Side-chain replacements in a nanobody modelled against a tautomerase domain protein

The target was a tautomerase cis-CaaD-like domain-containing protein from the Terrabacteria group, and the sequence used may represent a single domain of it. The binding site lay on its helices and combined hydrophobic and charged side chains. The binder was a nanobody. Every structure here was modelled, and each gain, loss or unchanged result was a computed estimate rather than a measurement.

Target sequence: MPLYTCITQEGTLSTEQRAFIATEITRIHTTYTGAPASFVRVIFETVAPESIFASGRPAVNAFILGIIRAGRSTEVRAQLQNDLWTMYKNVTGLTDEQLFLAVIEVPASNAMELGAILPEPGHEADWFTSHGLTNQ

Starting nanobody: QVQLVESGGGLVQAGGSLRLSCAASGSDISIKAMGWYRQAPGKQRELVAAISSSGATLYADSVKGRFTLSRDNAKNTVYLQMNSLKPEDTAVYYCNVLDKKGYWGQGTQVTVSS

Predicted structure:
Amino acid sequence: MPLYTCITQEGTLSTEQRAFIATEITRIHTTYTGAPASFVRVIFETVAPESIFASGRPAVNAFILGIIRAGRSTEVRAQLQNDLWTMYKNVTGLTDEQLFLAVIEVPASNAMELGAILPEPGHEADWFTSHGLTNQ
Amino acid sequence: QVQLVESGGGLVQAGGSLRLSCAASGSDISIKAMGWYRQAPGKQRELVAAISSSGATLYADSVKGRFTLSRDNAKNTVYLQMNSLKPEDTAVYYCNVLDKKGYWGQGTQVTVSS
């Protein structure tokens, strides 16, 4: 964890755009949170073109839904969200009306990596050592 | 705050080549996603090429196979090699960062004659 889910209509993102976006989500997340890059997962999901509505009408939209560990400041979350928003728009050419981004916080104790319950943000090095795991 | 200066534009015959440069100061661009954009008269600015922080590249369909983006970290510079130029490539070309709101500079004019 974190887990970022990027939802788009089928055919709107190329393979190259998905790889680019996944790389940049990973960099932006680790930049603001200090989390290991190996914890960052990105999923691209597609829906049928007619499956998205905005304001009660068929629309072209994209969604970025992030699940992250709780414990970071409002400022860190704002910086994370702003950079993700700007990057995604620049890569896709979508407008502000066509994008939705939300970050959902969960307690670190409600998530697992490598068979162990996650540490609070900032305690990853000690967590790796205490579980006999290698960072990276 | 990063400052970016575009150069290398000019007049070229169709089928010719140009190499654009984007020199950065005030920040290390080796850790940033960078993009090249263009704007033709009466049209909106569009992304034509991007390079991720890891060096992966992305190209608009209209330039794929003809344009190559690269980065020289020692010079804090990104380049756009433009080959097989067409009149439709005529535009002002700009560089910018991808994950921040930026201010657009003067750009560099590329004019492709038939």

Residues were numbered sequentially along each chain, without an antibody numbering scheme. In the starting model, binder Ala50, Ser52 and Leu58 in CDR2 and Leu98 in CDR3 gathered around target Phe20. Binder Ala33 in CDR1 rested against target Glu24, to which binder Ser53 was hydrogen-bonded. In CDR3, Asp99 formed a salt bridge with target Arg27 and Lys100 formed one with target Asp83. Each mutant was made from the best design so far, called the baseline, and compared with it. All replacements were in the nanobody.

The CDR2 mutant p.Ser52Ala/p.Ala56Leu was expected to enhance affinity, and it became the baseline. Binder Ala52 lay against target Phe20 as the serine had, but without a hydroxyl beside the aromatic ring. At position 56, alanine had only grazed Phe20, whereas leucine reached both that ring and target Ala19. Binder Ser53 meanwhile lost its hydrogen bonds to target Glu24 and its close contact with Arg27. Better hydrophobic coverage of Phe20 probably outweighed those losses, although this pair alone could not show which replacement mattered.

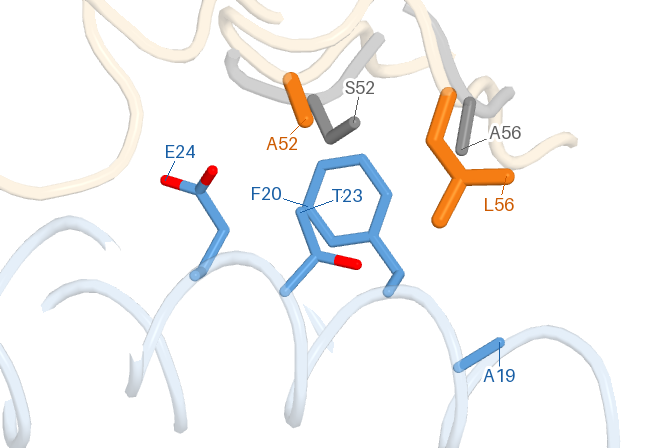
The replacements p.Ser52Ala/p.Ala56Leu near target Ala19, Phe20, Thr23 and Glu24, with old side chains in gray, new ones in orange and target residues in blue. These views use one predicted model apiece and draw its polar contacts as dashes; the text goes by what most predictions agree on, which may be fewer bonds.

The mutant p.Ser53Ala/p.Asp99Ser scored above the baseline, and both replacements were carried forward. Binder position 53 in CDR2 was by then marginal, and alanine only brushed target Arg27. In CDR3, Asp99 had paired with Arg27 but also sat close to the negative charge of target Asp83. Serine exchanged the salt bridge for a hydrogen bond, stayed against Asp83 and added contact with target Ile28, while binder Ala33 gained contact with Phe20. Relief of charge repulsion was a plausible explanation, though the two replacements were not separated.

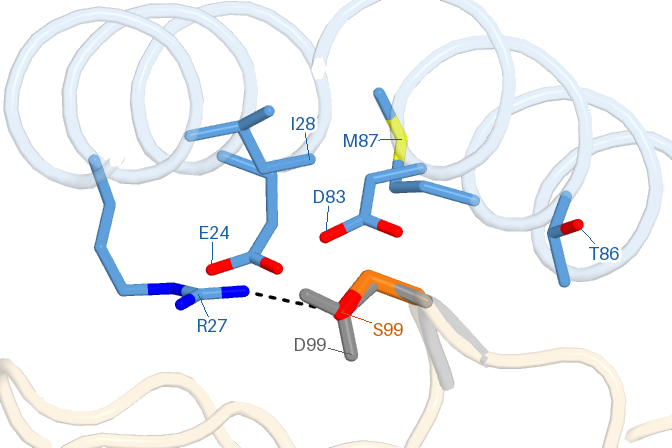
The replacement p.Asp99Ser among target Glu24, Arg27, Ile28, Asp83, Thr86 and Met87.

With p.Ile31Arg/p.Leu58Ile, predicted affinity was about unchanged, so the baseline stood. Binder Arg31 in CDR1 made a backbone hydrogen bond to target Arg27, which isoleucine had scarcely reached. In CDR2, Ile58 kept the leucine's contacts with target Glu16 and Phe20 and traded Gln17 for Val91. A hydrophobic side chain of the same size appeared acceptable there, unless the two replacements had offsetting effects.

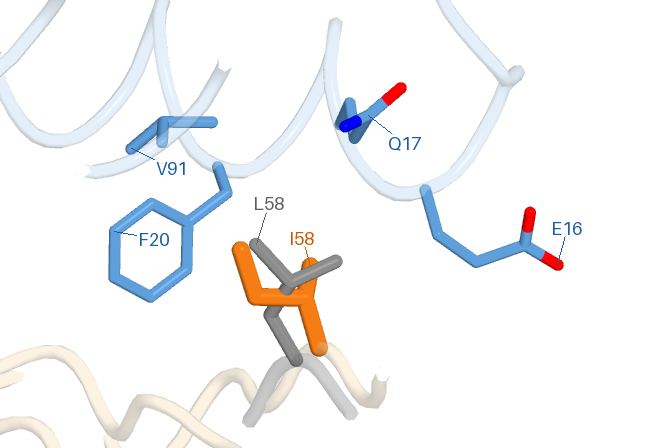
The replacement p.Leu58Ile beside target Glu16, Gln17, Phe20 and Val91.

The mutant p.Leu56Val/p.Leu58Thr gave a large predicted loss and was set aside. Binder Val56 still met target Ala19 and Phe20, and Thr58 still met Glu16 and Phe20, though no longer Gln17. The partners thus changed little, but both side chains were shorter and one was more polar. Thinner hydrophobic cover over Phe20 may have been the cost, with neither replacement individually to blame on this evidence.

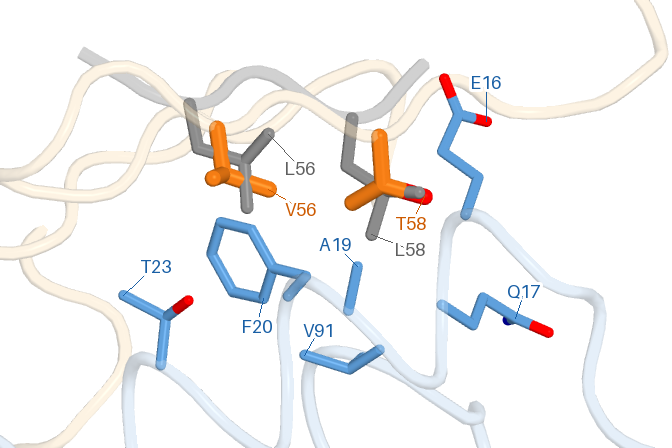
The replacements p.Leu56Val/p.Leu58Thr with target Glu16, Gln17, Ala19, Phe20, Thr23 and Val91.

The mutant p.Ala33Gln/p.Leu58Tyr scored far below the baseline. The complex could not be modelled with confidence, so no new contacts could be assigned. Previously, binder Ala33 had fitted against target Phe20 and Glu24, and Leu58 against Glu16, Gln17 and Phe20. Both replacements added bulk and polarity beside the same ring, and crowding at either position was a possible cause.

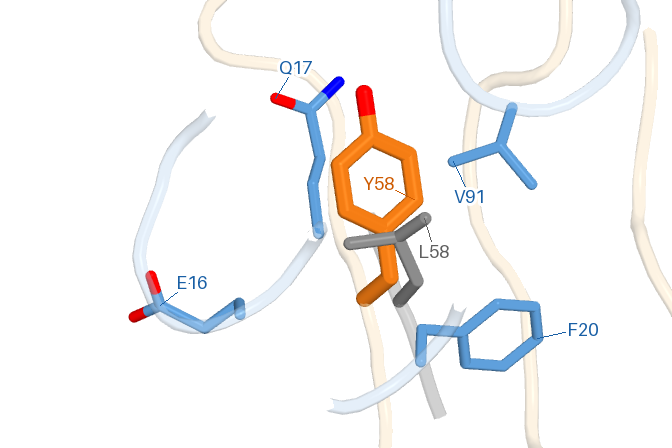
The replacement p.Leu58Tyr with target Glu16, Gln17, Phe20 and Val91.

The pair p.Thr57Val/p.Lys101His was predicted to be harmful and was not kept. Binder Thr57 in CDR2 had been in faint contact with target Phe20, and valine made no consistent contact with the target. In CDR3, His101 settled against target Thr86, which lysine had only skimmed. These peripheral changes did not explain the loss, but they showed that an added contact was no guarantee of a predicted gain.

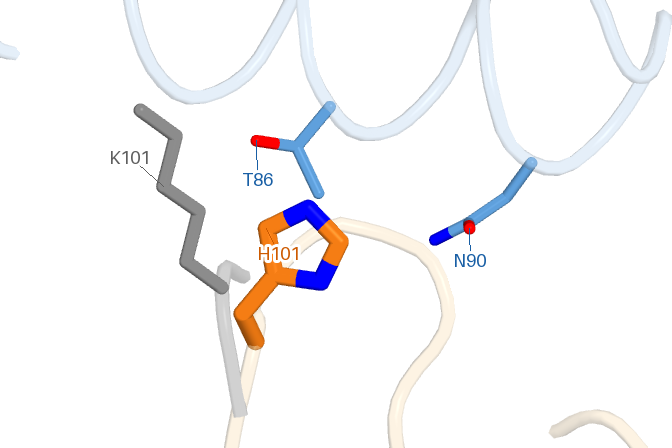
The replacement p.Lys101His near target Thr86 and Asn90.

The mutant p.Lys32Tyr/p.Ser99Asp scored about level with the baseline, which was retained. Binder position 32 in CDR1 only grazed target Arg27, as either lysine or tyrosine. Restoring Asp99 recovered the salt bridge to Arg27 and added contact with target Met87, but it also returned a negative charge to the neighbourhood of Asp83. Binder Ala33 lost its contact with Phe20. The tie could have reflected two neutral replacements or two that cancelled.

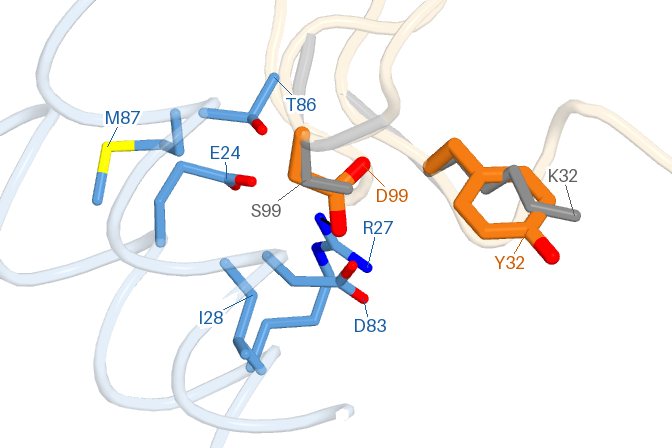
The replacements p.Lys32Tyr/p.Ser99Asp with target Glu24, Arg27, Ile28, Asp83, Thr86 and Met87.

The single reversion p.Leu56Ala was expected to reduce affinity. Binder Leu56 had covered target Ala19 and Phe20, whereas alanine left only a glancing contact with the ring. Because nothing else was replaced, this mutant showed that the leucine contributed in its own right, probably by burying hydrophobic surface. It stayed in the baseline.

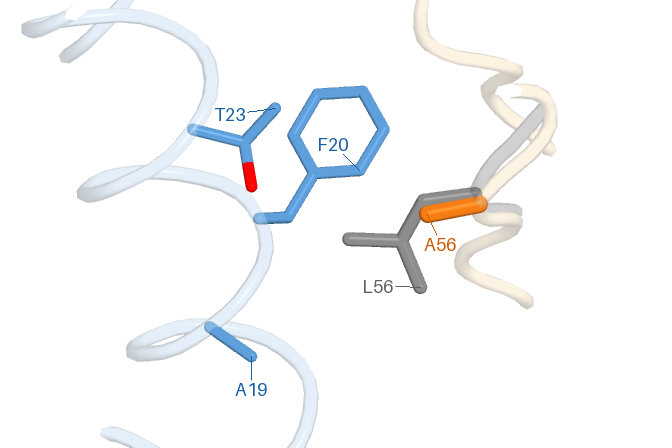
The replacement p.Leu56Ala beside target Ala19, Phe20 and Thr23.

At the same position, p.Leu56Glu produced a predicted loss. Binder Glu56 reached target Phe20 but not Ala19. Further away, binder Ala33 lost contact with Phe20 and Ser99 with target Ile28. Length alone was apparently insufficient, as a carboxylate is costly to strip of water and this nonpolar patch offered it no charged partner. Leucine was again retained.

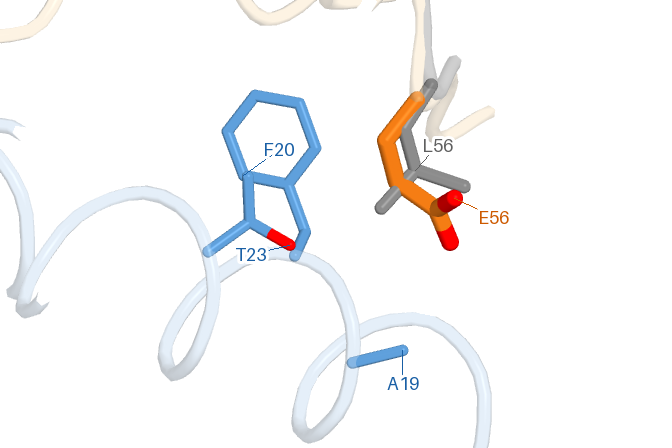
The replacement p.Leu56Glu beside target Ala19, Phe20 and Thr23.

On its own, p.Lys32Tyr was predicted to be helpful, and it entered the baseline. Binder Tyr32 remained at the fringe of target Arg27, just as lysine had, so the contacts did not account for the gain. Removing a positive charge near the arginine, or steadying CDR1, might have contributed. The result also suggested that Asp99 had cancelled this benefit in the earlier pair, which supported serine at binder position 99.

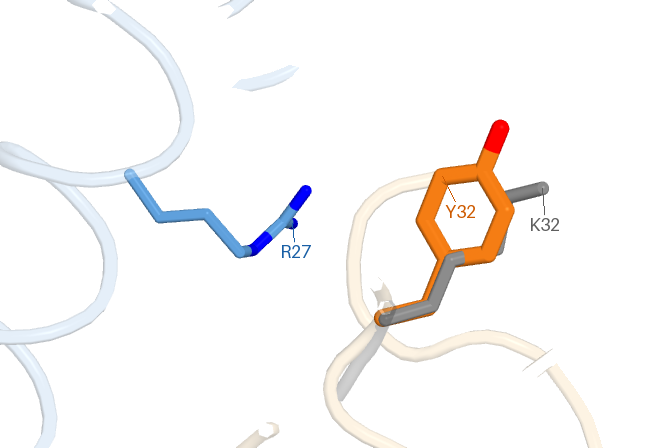
The replacement p.Lys32Tyr near target Arg27.

The mutant p.Leu56Arg/p.Leu98His was expected to reduce affinity sharply and was discarded. Binder Arg56 kept the contacts with target Ala19 and Phe20 and added a hydrogen bond to Thr23. In CDR3, His98 kept the leucine's contacts with Phe20 and Asn90, including the backbone hydrogen bond to Asn90, and also met Met87. Binder Ala33 lost contact with Phe20. Despite the added interactions, two leucines flanking the ring had become polar residues, and the cost of burying either or both may have dominated.

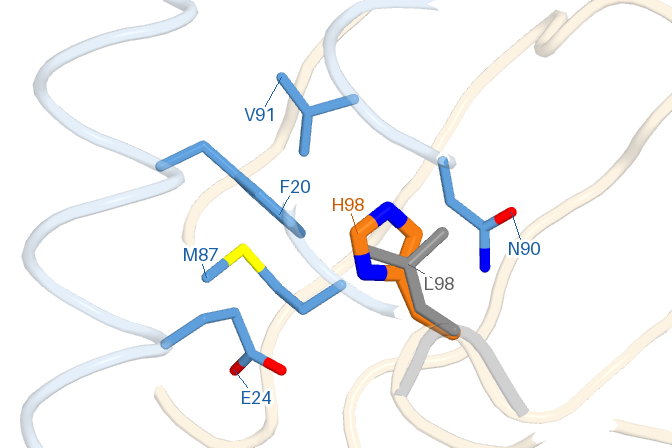
The replacement p.Leu98His among target Phe20, Glu24, Met87, Asn90 and Val91.

A large predicted loss followed p.Ser54Asp/p.Leu58Lys in CDR2, leaving the baseline unchanged. Binder position 54 stayed at the edge of target Thr23. Lys58 lay against target Gln17, Phe20 and Val91 but gave up the leucine's contact with Glu16, which instead formed a salt bridge with binder Lys64. Binder Leu98 also lost its packing against Asn90. A charge beside Phe20 and Val91 was the likelier problem, although an effect of Asp54 could not be excluded.

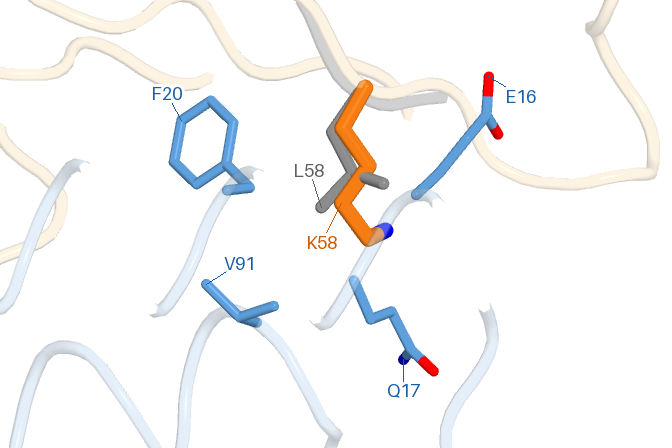
The replacement p.Leu58Lys with target Glu16, Gln17, Phe20 and Val91.

The CDR1 mutant p.Ile31Gln/p.Ala33Tyr was predicted to be very harmful and was not adopted. It yielded no reliable model of the complex. Binder Ile31 had hardly engaged target Arg27, whereas Ala33 had sat directly against Phe20 and Glu24. Both mutants that enlarged position 33 had thus lost a dependable binding geometry. This suggested a tight space, though each carried a second replacement.

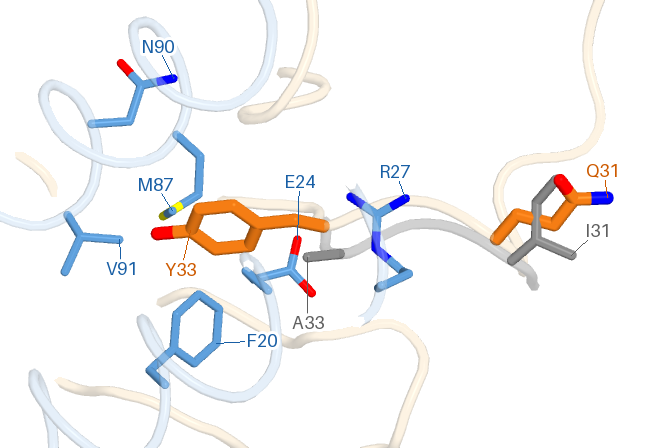
The replacements p.Ile31Gln/p.Ala33Tyr with target Phe20, Glu24, Arg27, Met87, Asn90 and Val91.

The replacement p.Ala53Phe was predicted to be harmless but brought no clear gain, so alanine remained. The new ring in CDR2 rested on target Thr23 and Arg27, where alanine had only brushed the arginine. This edge of the site seemed to have room for a large side chain without rewarding the extra contact.

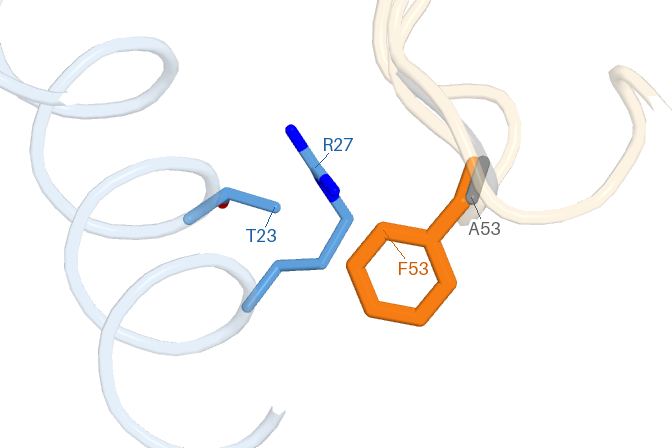
The replacement p.Ala53Phe beside target Thr23 and Arg27.

The mutant p.Ala52Trp/p.Lys100Val scored far below the baseline and was dropped. Its placement on the target was too uncertain to read contacts from. Binder Ala52 had lain directly against target Phe20, where tryptophan may not have fitted. In CDR3, valine could supply neither the salt bridge from Lys100 to target Asp83 nor its hydrogen bond to target Tyr32. Either change could have caused the loss.

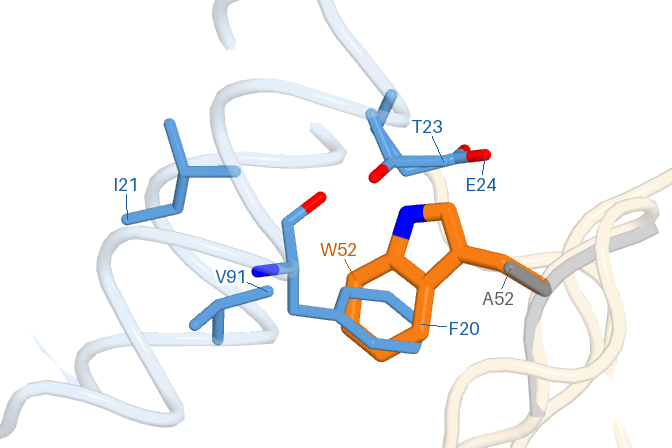
The replacement p.Ala52Trp, with the mutant laid onto the earlier design's pose, near target Phe20, Ile21, Thr23, Glu24 and Val91.

The best design overall was p.Lys32Tyr/p.Ser52Ala/p.Ser53Ala/p.Ala56Leu/p.Asp99Ser. It scored far above the starting nanobody, and its interface was modelled with confidence.

Final nanobody: QVQLVESGGGLVQAGGSLRLSCAASGSDISIYAMGWYRQAPGKQRELVAAIAASGLTLYADSVKGRFTLSRDNAKNTVYLQMNSLKPEDTAVYYCNVLSKKGYWGQGTQVTVSS

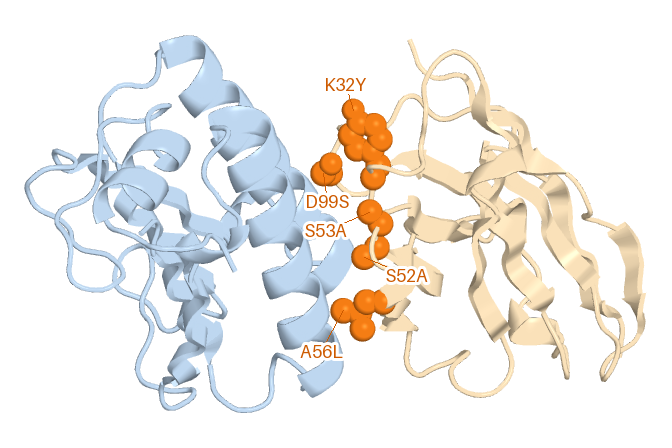
The whole final complex, with the target in pale blue, the nanobody in pale orange and side chains that differ from the start as orange spheres.

Taken together, the predictions favored a close hydrophobic enclosure of target Phe20, with small residues at binder positions 33, 50 and 52 and leucines at 56, 58 and 98. The evidence was most direct for Leu56, which outperformed both alanine and glutamate, while isoleucine appeared tolerable at 58. Around this core, they favored a neutral hydrogen-bonding Ser99 between target Arg27 and Asp83, and retained Lys100 against target Asp83 and Tyr32. Target Asn90 was held by hydrogen bonds involving binder Leu98 and framework Tyr37. Tyrosine was preferred to lysine at binder position 32, for reasons the contacts left open. The changes to avoid, mostly inferred from paired replacements, were bulk at 33 or 52, shorter, polar or charged substitutes for the leucines, and a negative charge beside target Asp83.